Mutating an antibody against the Ig-like domain of endoglucanase C

The binder covered a patch of strands and adjoining loops on the Ig-like domain of Cellulomonas fimi endoglucanase C, where charged side chains lay among small hydrophobic ones. It was an antibody Fv, numbered here sequentially along each chain. Residues marked heavy or light belong to the binder, and all others to the target. All structures and outcomes were computed: a prediction model's score for the interface, not an experiment, decided each comparison.

Target: TAPVVTRQPVDATVALGADATFTAEASGVPAPTVRWQVRAGRGWKDVAGATGTTLTVRATARTDGTRYRAVFTNAAGSVESAVVRLTVE

Starting binder, the first working design: VH: EVKLEESGGGLVQPGGSLKLSCAASGFTINDYFMSWVRQTPDKRLELVAATSKDDKFIYYPDSVKGRFTISRDRAKNTLYLQMSSLKSEDTAMYYCTRIDNPASPGFDYWGQGTLVTVSA VL: DIVMTQSQKFMSTSVGDRVTVTCKASQNIRNHLAWYQQKPGQSPKGLIYSATNRFSGVPDRFIGSGSGTDFTLTISNVQSGDLAEYFCQQDFGEGGTFGAGTKLELK

Structure prediction before any mutation:
């Protein structure tokens, strides 16, 4: 069966220098794989090495305002999570 | 094609001022973390100014704090470095730099540099 | 500030060799390490970000590894065009400090 998101990630606001975490889960048969993406320009780019259900992002001046989503994929299809934002204080 | 082109370098006496410009093309600076990196004659590299995409976070090292100011003209797509109270140790090639992908935070584009020489 | 140490200022090699450039951080910077290449007369060019990931267009013979405090850039099958200076940089702290560089020269 095609993937269906069962847990959506939520926005994070964290202090400069702390870690933000985003978690997403999906059902599906076969069990879907996950990759996380960051909004870059008008498109989405894969976050290198982010293939677990939890994405950890260090809050820095560089990561303030960044937007992320998870993409779940199996042989039956793909589905995207909601888009979430990191805000750095 | 992304390009960064620095200008405004030259010979200046100690205590003097100089304003560097970095004209960007192929992208809008409004969406990017922008910075200035200098390379001294001994080839050492130092970040001397950086500003986040909305100018919310601005960084200067102690070596230049209070003397250098980073700014941008969003309408002209140009980054600036205003330098004052220049010292001989500020002699360097000054590069304009950008971070393209927030998930890969290295400097992915560098200009060709503009030379600043501070000498009596 | 976070000090980045490249203990080898010069390294001699031959075309076809395998060389390893080292970089040590004064504190744990996790994977927040980049490598840059600078050929004579040119501005620096990005090679590796996040310790192990190649920038677009970088040949796969450039291999970054390490985490924490100890990092390496390995260049396999050295080409004449790889004769350049190599700098590491931390992006863990705000200062973005660089190592002093390692110049790769032909024997």

Design 1 combined heavy F57W/P105Y with light F92D. Heavy Phe57, in CDR-H2, lay against Ala61, Asp64 and Val88, and heavy Pro105, in CDR-H3, grazed Arg62. Light Phe92, in CDR-L3, rested on Arg58 and made a backbone hydrogen bond with it. Predicted affinity fell sharply. The model could not place the binder reliably, perhaps because larger rings crowded the interface or aspartate could not cover Arg58 as a ring did.

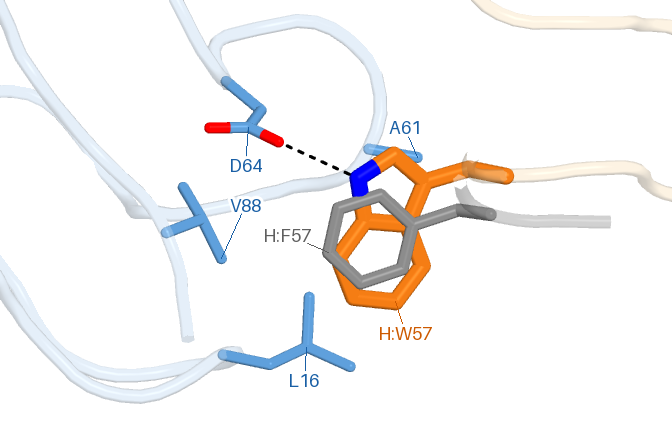
Heavy F57W near Ala61, Asp64 and Val88, with the old side chain gray, the new one orange and target residues blue. Each close-up shows one of several predicted models, with close polar atoms joined by dashes; the description keeps to bonds found in a majority of the models.

Design 2 carried heavy F33Y/F57Y and light R30G/N53D. Heavy Phe33, in CDR-H1, contacted Ala61 and Arg62, near heavy Phe57. Light Arg30, in CDR-L1, formed a salt bridge with Asp19 despite the nearby positive charge of Arg58, and light Asn53, in CDR-L2, touched Ala48. This design ranked far lower, with no dependable binding position. Glycine could not keep the salt bridge, one possible cause among several.

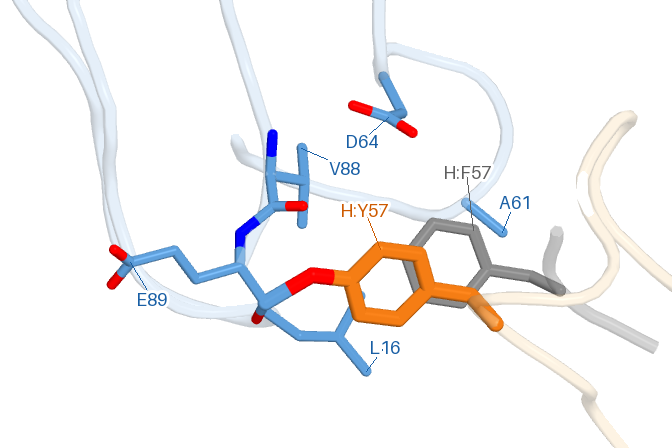
Heavy F57Y with Leu16, Ala61, Asp64 and Val88.

In design 3, heavy F33I/N101R accompanied light E94N. Heavy Phe33 sat on Ala61 and Arg62, heavy Asn101 in CDR-H3 brushed Val38 and Lys45, and light Glu94 in CDR-L3 just reached Leu16. It came out far behind in the prediction, and its placement was uncertain. Losing the flat ring may have hurt, as may bringing arginine toward Lys45.

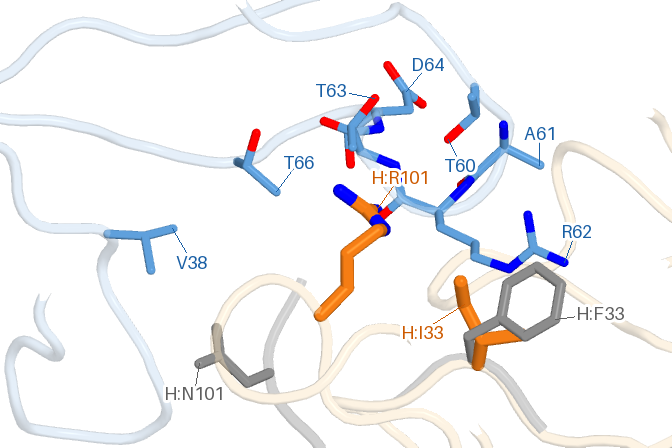
Heavy F33I/N101R laid onto the earlier pose, near Val38, Ala61 and Arg62.

Design 4 joined heavy F33Y/A103M to light Y49E. Besides heavy Phe33 on Ala61 and Arg62, this altered heavy Ala103, which touched Val47 from CDR-H3, and framework light Tyr49, which skimmed Ala48. The ranking was essentially unchanged, so the starting binder was kept. Heavy Tyr33 preserved the ring's contacts, heavy Met103 reached Val38, Val47, Val57 and Tyr68, and heavy Ser52 met Ala61. Light Glu49 held no lasting contact. The contacts did not explain why broader packing brought no gain.

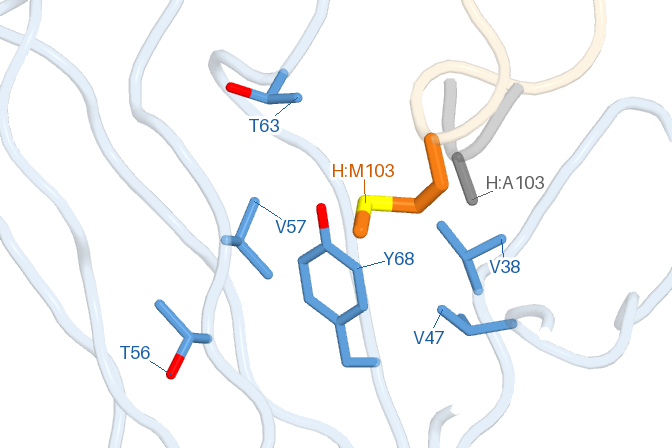
Heavy A103M among Val38, Val47, Val57 and Tyr68.

Design 5 introduced heavy K56S/D100N and light F92I. Heavy Lys56, in CDR-H2, lay along Asp64, formed a salt bridge with it and hydrogen-bonded to the Val88 backbone. Heavy Asp100, in CDR-H3, paired with Lys45, and light Phe92 covered Arg58. By the score it was far inferior, and no credible complex emerged. Removing two salt bridges and a ring together was probably too costly.

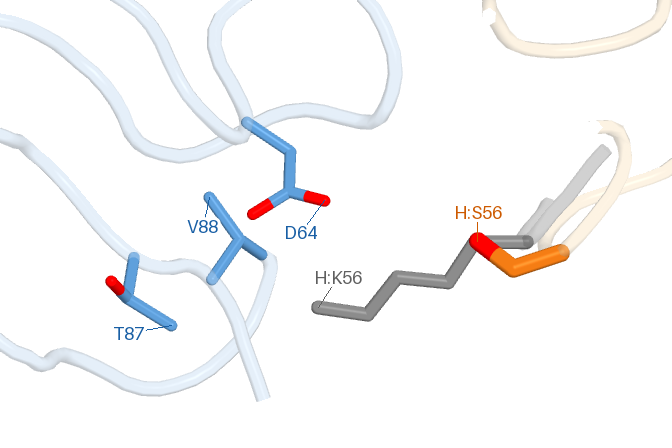
Heavy K56S laid onto the earlier pose, beside Asp64 and Val88.

Design 6 paired heavy A103Y with light R30D, replacing the small contact with Val47 and the salt bridge to Asp19. It ranked much lower. The binder had no settled position, so either the bulky tyrosine or an acid facing Asp19 could have been responsible.

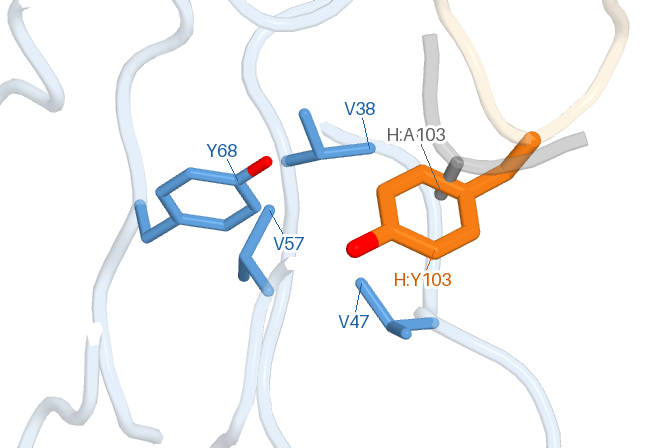
Heavy A103Y with Val38, Val47, Val57 and Tyr68.

Heavy F57S and light R30W made up design 7. The old residues had supplied a ring against Ala61, Asp64 and Val88 and a positive partner for Asp19. Predicted affinity dropped steeply, and the model found no convincing arrangement. Serine was likely too small to cover that surface, while tryptophan offered no charge.

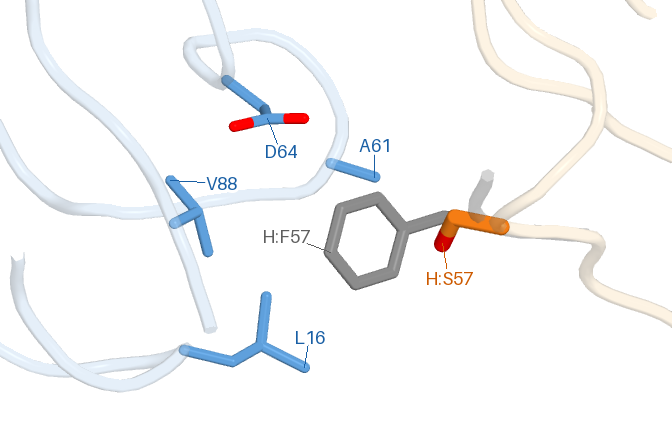
Heavy F57S laid onto the earlier pose, near Ala61, Asp64 and Val88.

Design 8 used heavy K56T and light R30E, at the residues that formed salt bridges with Asp64 and Asp19. The prediction put it far behind, without a trustworthy pose. Both target aspartates would have lost their partners, and Asp19 would have faced a like charge.

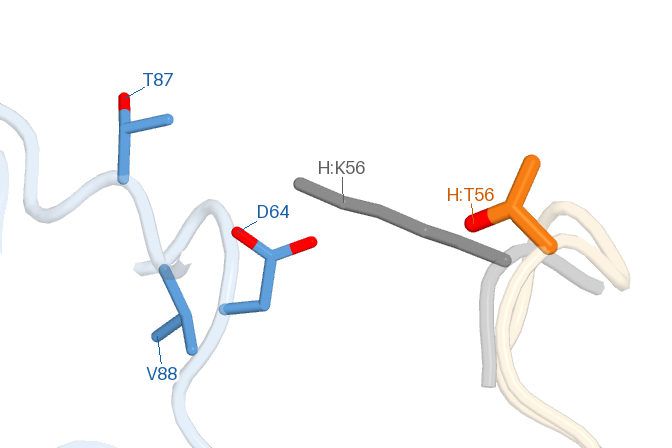
Heavy K56T laid onto the earlier pose, beside Asp64 and Val88.

Design 9 carried light H32R/D91R. Light His32, in CDR-L1, leaned on Arg58, and light Asp91, in CDR-L3, made a backbone hydrogen bond with Arg62. It proved far inferior by the score and could not be placed with confidence. Repulsion was a plausible cause, since each new arginine would have approached a target arginine.

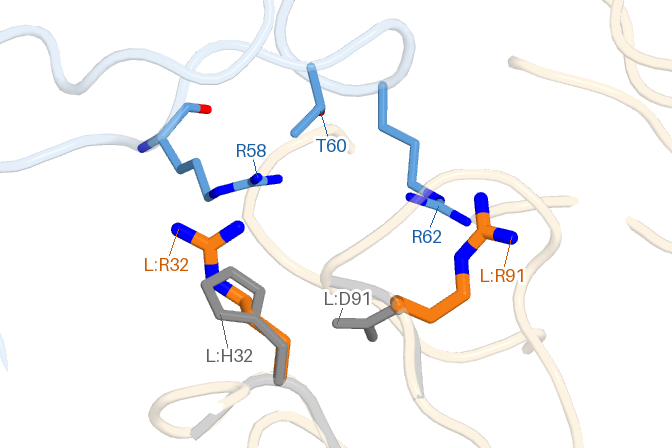
Light H32R/D91R laid onto the earlier pose, near Arg58 and Arg62.

Design 10 combined heavy F33Y/A103Y, at the contacts with Ala61 and Arg62 and with Val47. It came out ahead in the prediction and became the working design. Heavy Tyr33 kept both partners, and heavy Tyr103 reached Val47, Val57 and Tyr68. Heavy Phe57 gained Leu16 and light Glu94 hydrogen-bonded to the Ala61 backbone, while heavy Ile99 slipped away from Arg62. A ring may have suited the hydrophobic patch, although neither mutation was tested alone. Looking back, light R30D became the likelier problem in design 6.

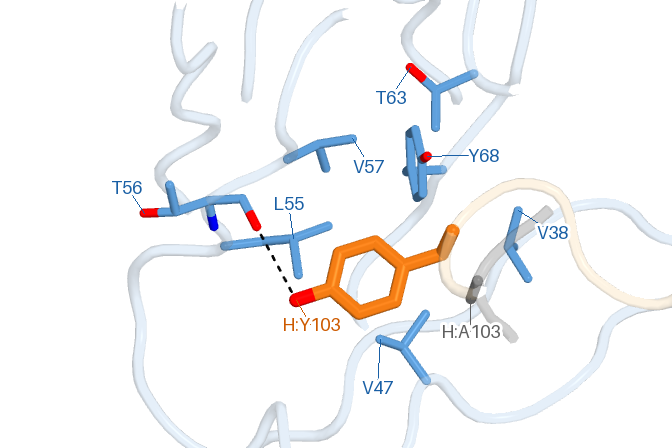
Heavy A103Y among Val38, Val47, Val57 and Tyr68.

Design 11 added heavy I58T and light E94D. Heavy Ile58, in CDR-H2, had no regular target contact, whereas light Glu94 now bonded to the Ala61 backbone. It ranked lower than the working design. Neither new residue held a contact, and light His32 left Arg58. Aspartate, one carbon shorter than glutamate, may have fallen short of Ala61, though an indirect effect of heavy I58T remained possible.

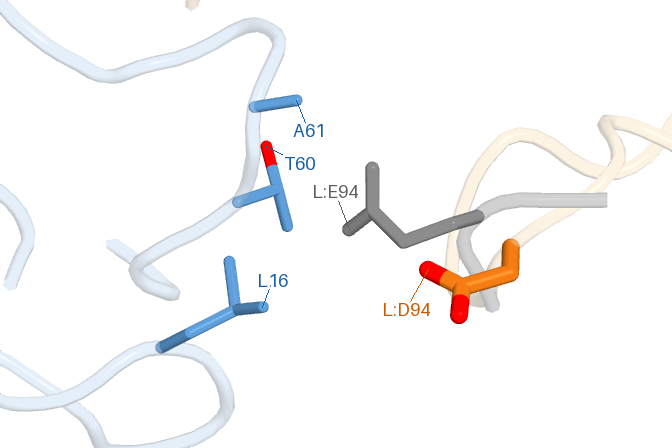
Light E94D near Leu16, Thr60 and Ala61.

Design 12 carried light R30K/D91F/F92S/E94I. In that order, the old residues paired with Asp19, grazed Arg62, covered Arg58 and bonded to Ala61. Predicted affinity fell a long way, leaving no reliable model of the complex. Lysine conserved the charge, but the changes to CDR-L3 may have removed too much support.

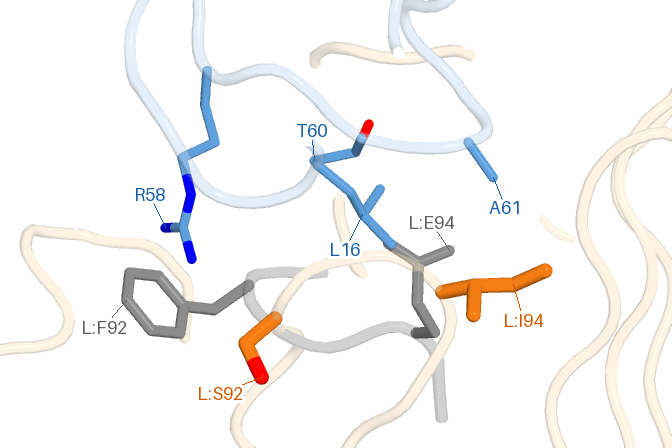
Light F92S/E94I with Leu16, Arg58, Thr60 and Ala61.

Design 13 altered CDR-H3 with heavy I99V/P102A/P105G. Heavy Ile99 hardly reached Arg62, heavy Pro102 rested on Thr66, and heavy Pro105 now lay against Arg62 with a backbone hydrogen bond. It was superior by the score and became the working design. Heavy Val99 and light Asp91 packed against Arg62, heavy Ala102 met Lys45, and heavy Asn101 lay against Thr66 and hydrogen-bonded to it. Heavy Gly105 only brushed Arg62, heavy Tyr103 left Val47, and light Glu94 lost its bond to Ala61, which was evidently dispensable here. Removing two rigid prolines may have let the loop settle into a better fit.

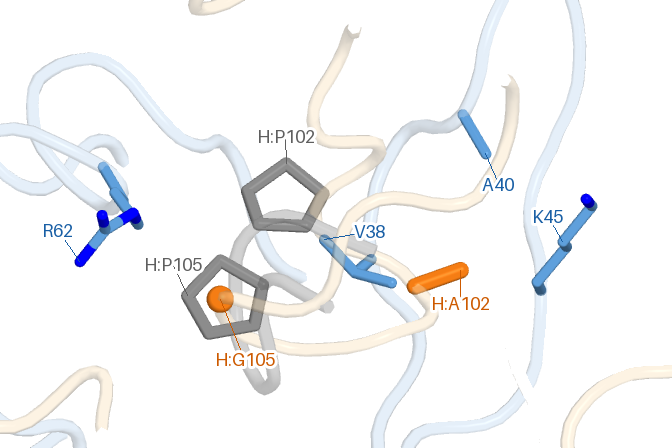
Heavy P102A/P105G near Lys45 and Arg62, with the old binder laid onto the new pose.

Design 14 brought together heavy Y33N/A102G/G105Q and light H32R. Heavy Tyr33 covered Ala61 and Arg62 and by now hydrogen-bonded to the latter. Heavy Ala102 touched Lys45, heavy Gly105 skimmed Arg62, and light His32 contacted Arg58. The design ranked far lower, with its position unresolved. Likely liabilities included the lost ring, as in design 3, and an arginine facing Arg58, as in design 9.

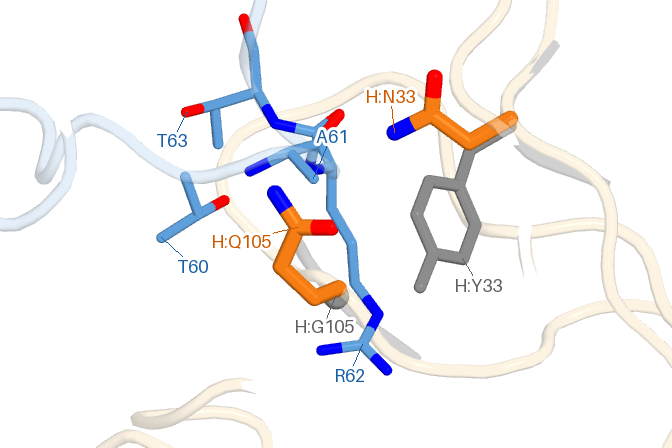
Heavy Y33N/G105Q laid onto the earlier pose, near Ala61 and Arg62.

Design 15 combined heavy Y32W/K53V with light R30Y/D91S. Heavy Tyr32, in CDR-H1, grazed Gly41, and heavy Lys53, in CDR-H2, lightly touched Asp64, Gly65 and Thr66. Light Arg30 paired with Asp19, and light Asp91 lay against Arg62. It came out far behind in the prediction, with no secure placement. Stripping out charges that complemented the target was a possible reason.

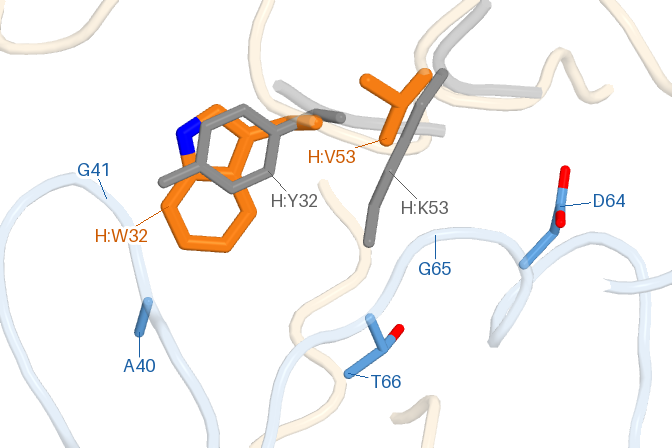
Heavy Y32W/K53V with Gly41, Asp64, Gly65 and Thr66.

Design 16 carried heavy D54G/N101D/G106A and light T52D. Heavy Asp54, in CDR-H2, sat near the like charge of Asp64, and heavy Asn101 bonded to Thr66. Heavy Gly106 in CDR-H3 and light Thr52 in CDR-L2 had no persistent contacts. Predicted affinity rose, and this became the working design. Heavy Asp101 retained the packing and hydrogen bond at Thr66, heavy Lys56 gained packing against Asp64, and the other new residues made no stable contact. Relief of repulsion at Asp64 may have helped, but no mutation was isolated.

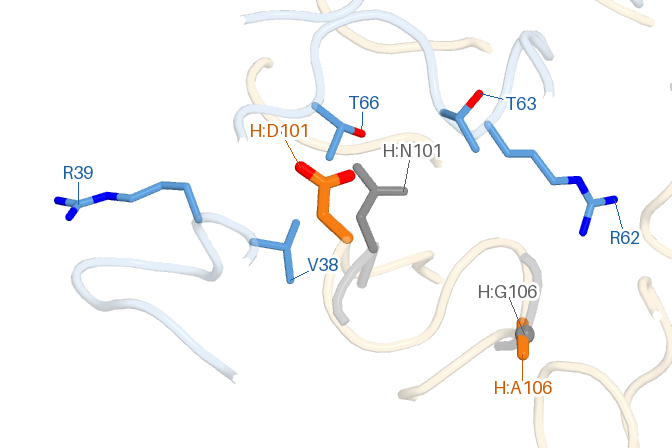
Heavy N101D/G106A near Val38, Arg39, Arg62 and Thr66.

Design 16 was the best overall and ranked far higher than the start, with a confidently predicted interface. It retained heavy F33Y/D54G/I99V/N101D/P102A/A103Y/P105G/G106A and light T52D.

Its sequence was: VH: EVKLEESGGGLVQPGGSLKLSCAASGFTINDYYMSWVRQTPDKRLELVAATSKGDKFIYYPDSVKGRFTISRDRAKNTLYLQMSSLKSEDTAMYYCTRVDDAYSGAFDYWGQGTLVTVSA VL: DIVMTQSQKFMSTSVGDRVTVTCKASQNIRNHLAWYQQKPGQSPKGLIYSADNRFSGVPDRFIGSGSGTDFTLTISNVQSGDLAEYFCQQDFGEGGTFGAGTKLELK

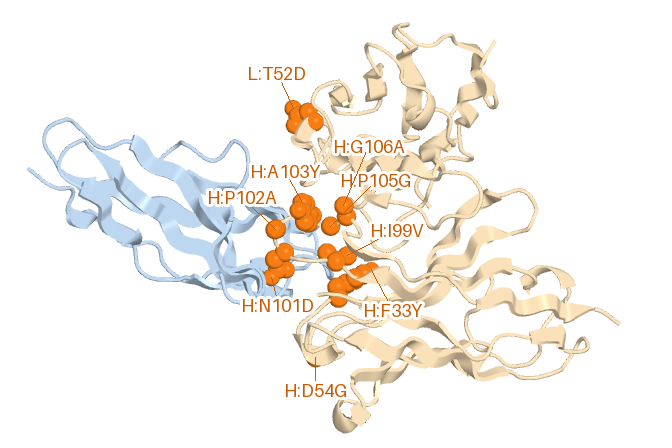
The whole final complex, with the target pale blue, the binder pale orange and side chains that differ from the start as orange spheres.

The predictions favored aromatic cover over the loop bearing Ala61, Arg62 and Asp64: tyrosine at heavy 33, which could also hydrogen-bond to Arg62, and phenylalanine at heavy 57. They favored lysines at heavy 53 and 56 beside Asp64, without an acid at heavy 54. On the light chain, the preferred set was Arg30 opposite Asp19, His32 and Phe92 against Arg58, and Asp91 against Arg62.

In CDR-H3, the predictions favored small residues over proline at heavy 102 and 105, and a short hydrogen-bonding side chain at heavy 101 for Thr66. Heavy Tyr103 arrived with a gain but was not a steady contact in the final complex. Because mutations always came in groups, these preferences remained inferences. The changes to avoid, by the predictions, were removing the partners of Asp19 and Asp64, losing the rings at heavy 33, heavy 57 or light 92, and pointing new arginines at Arg58 or Arg62.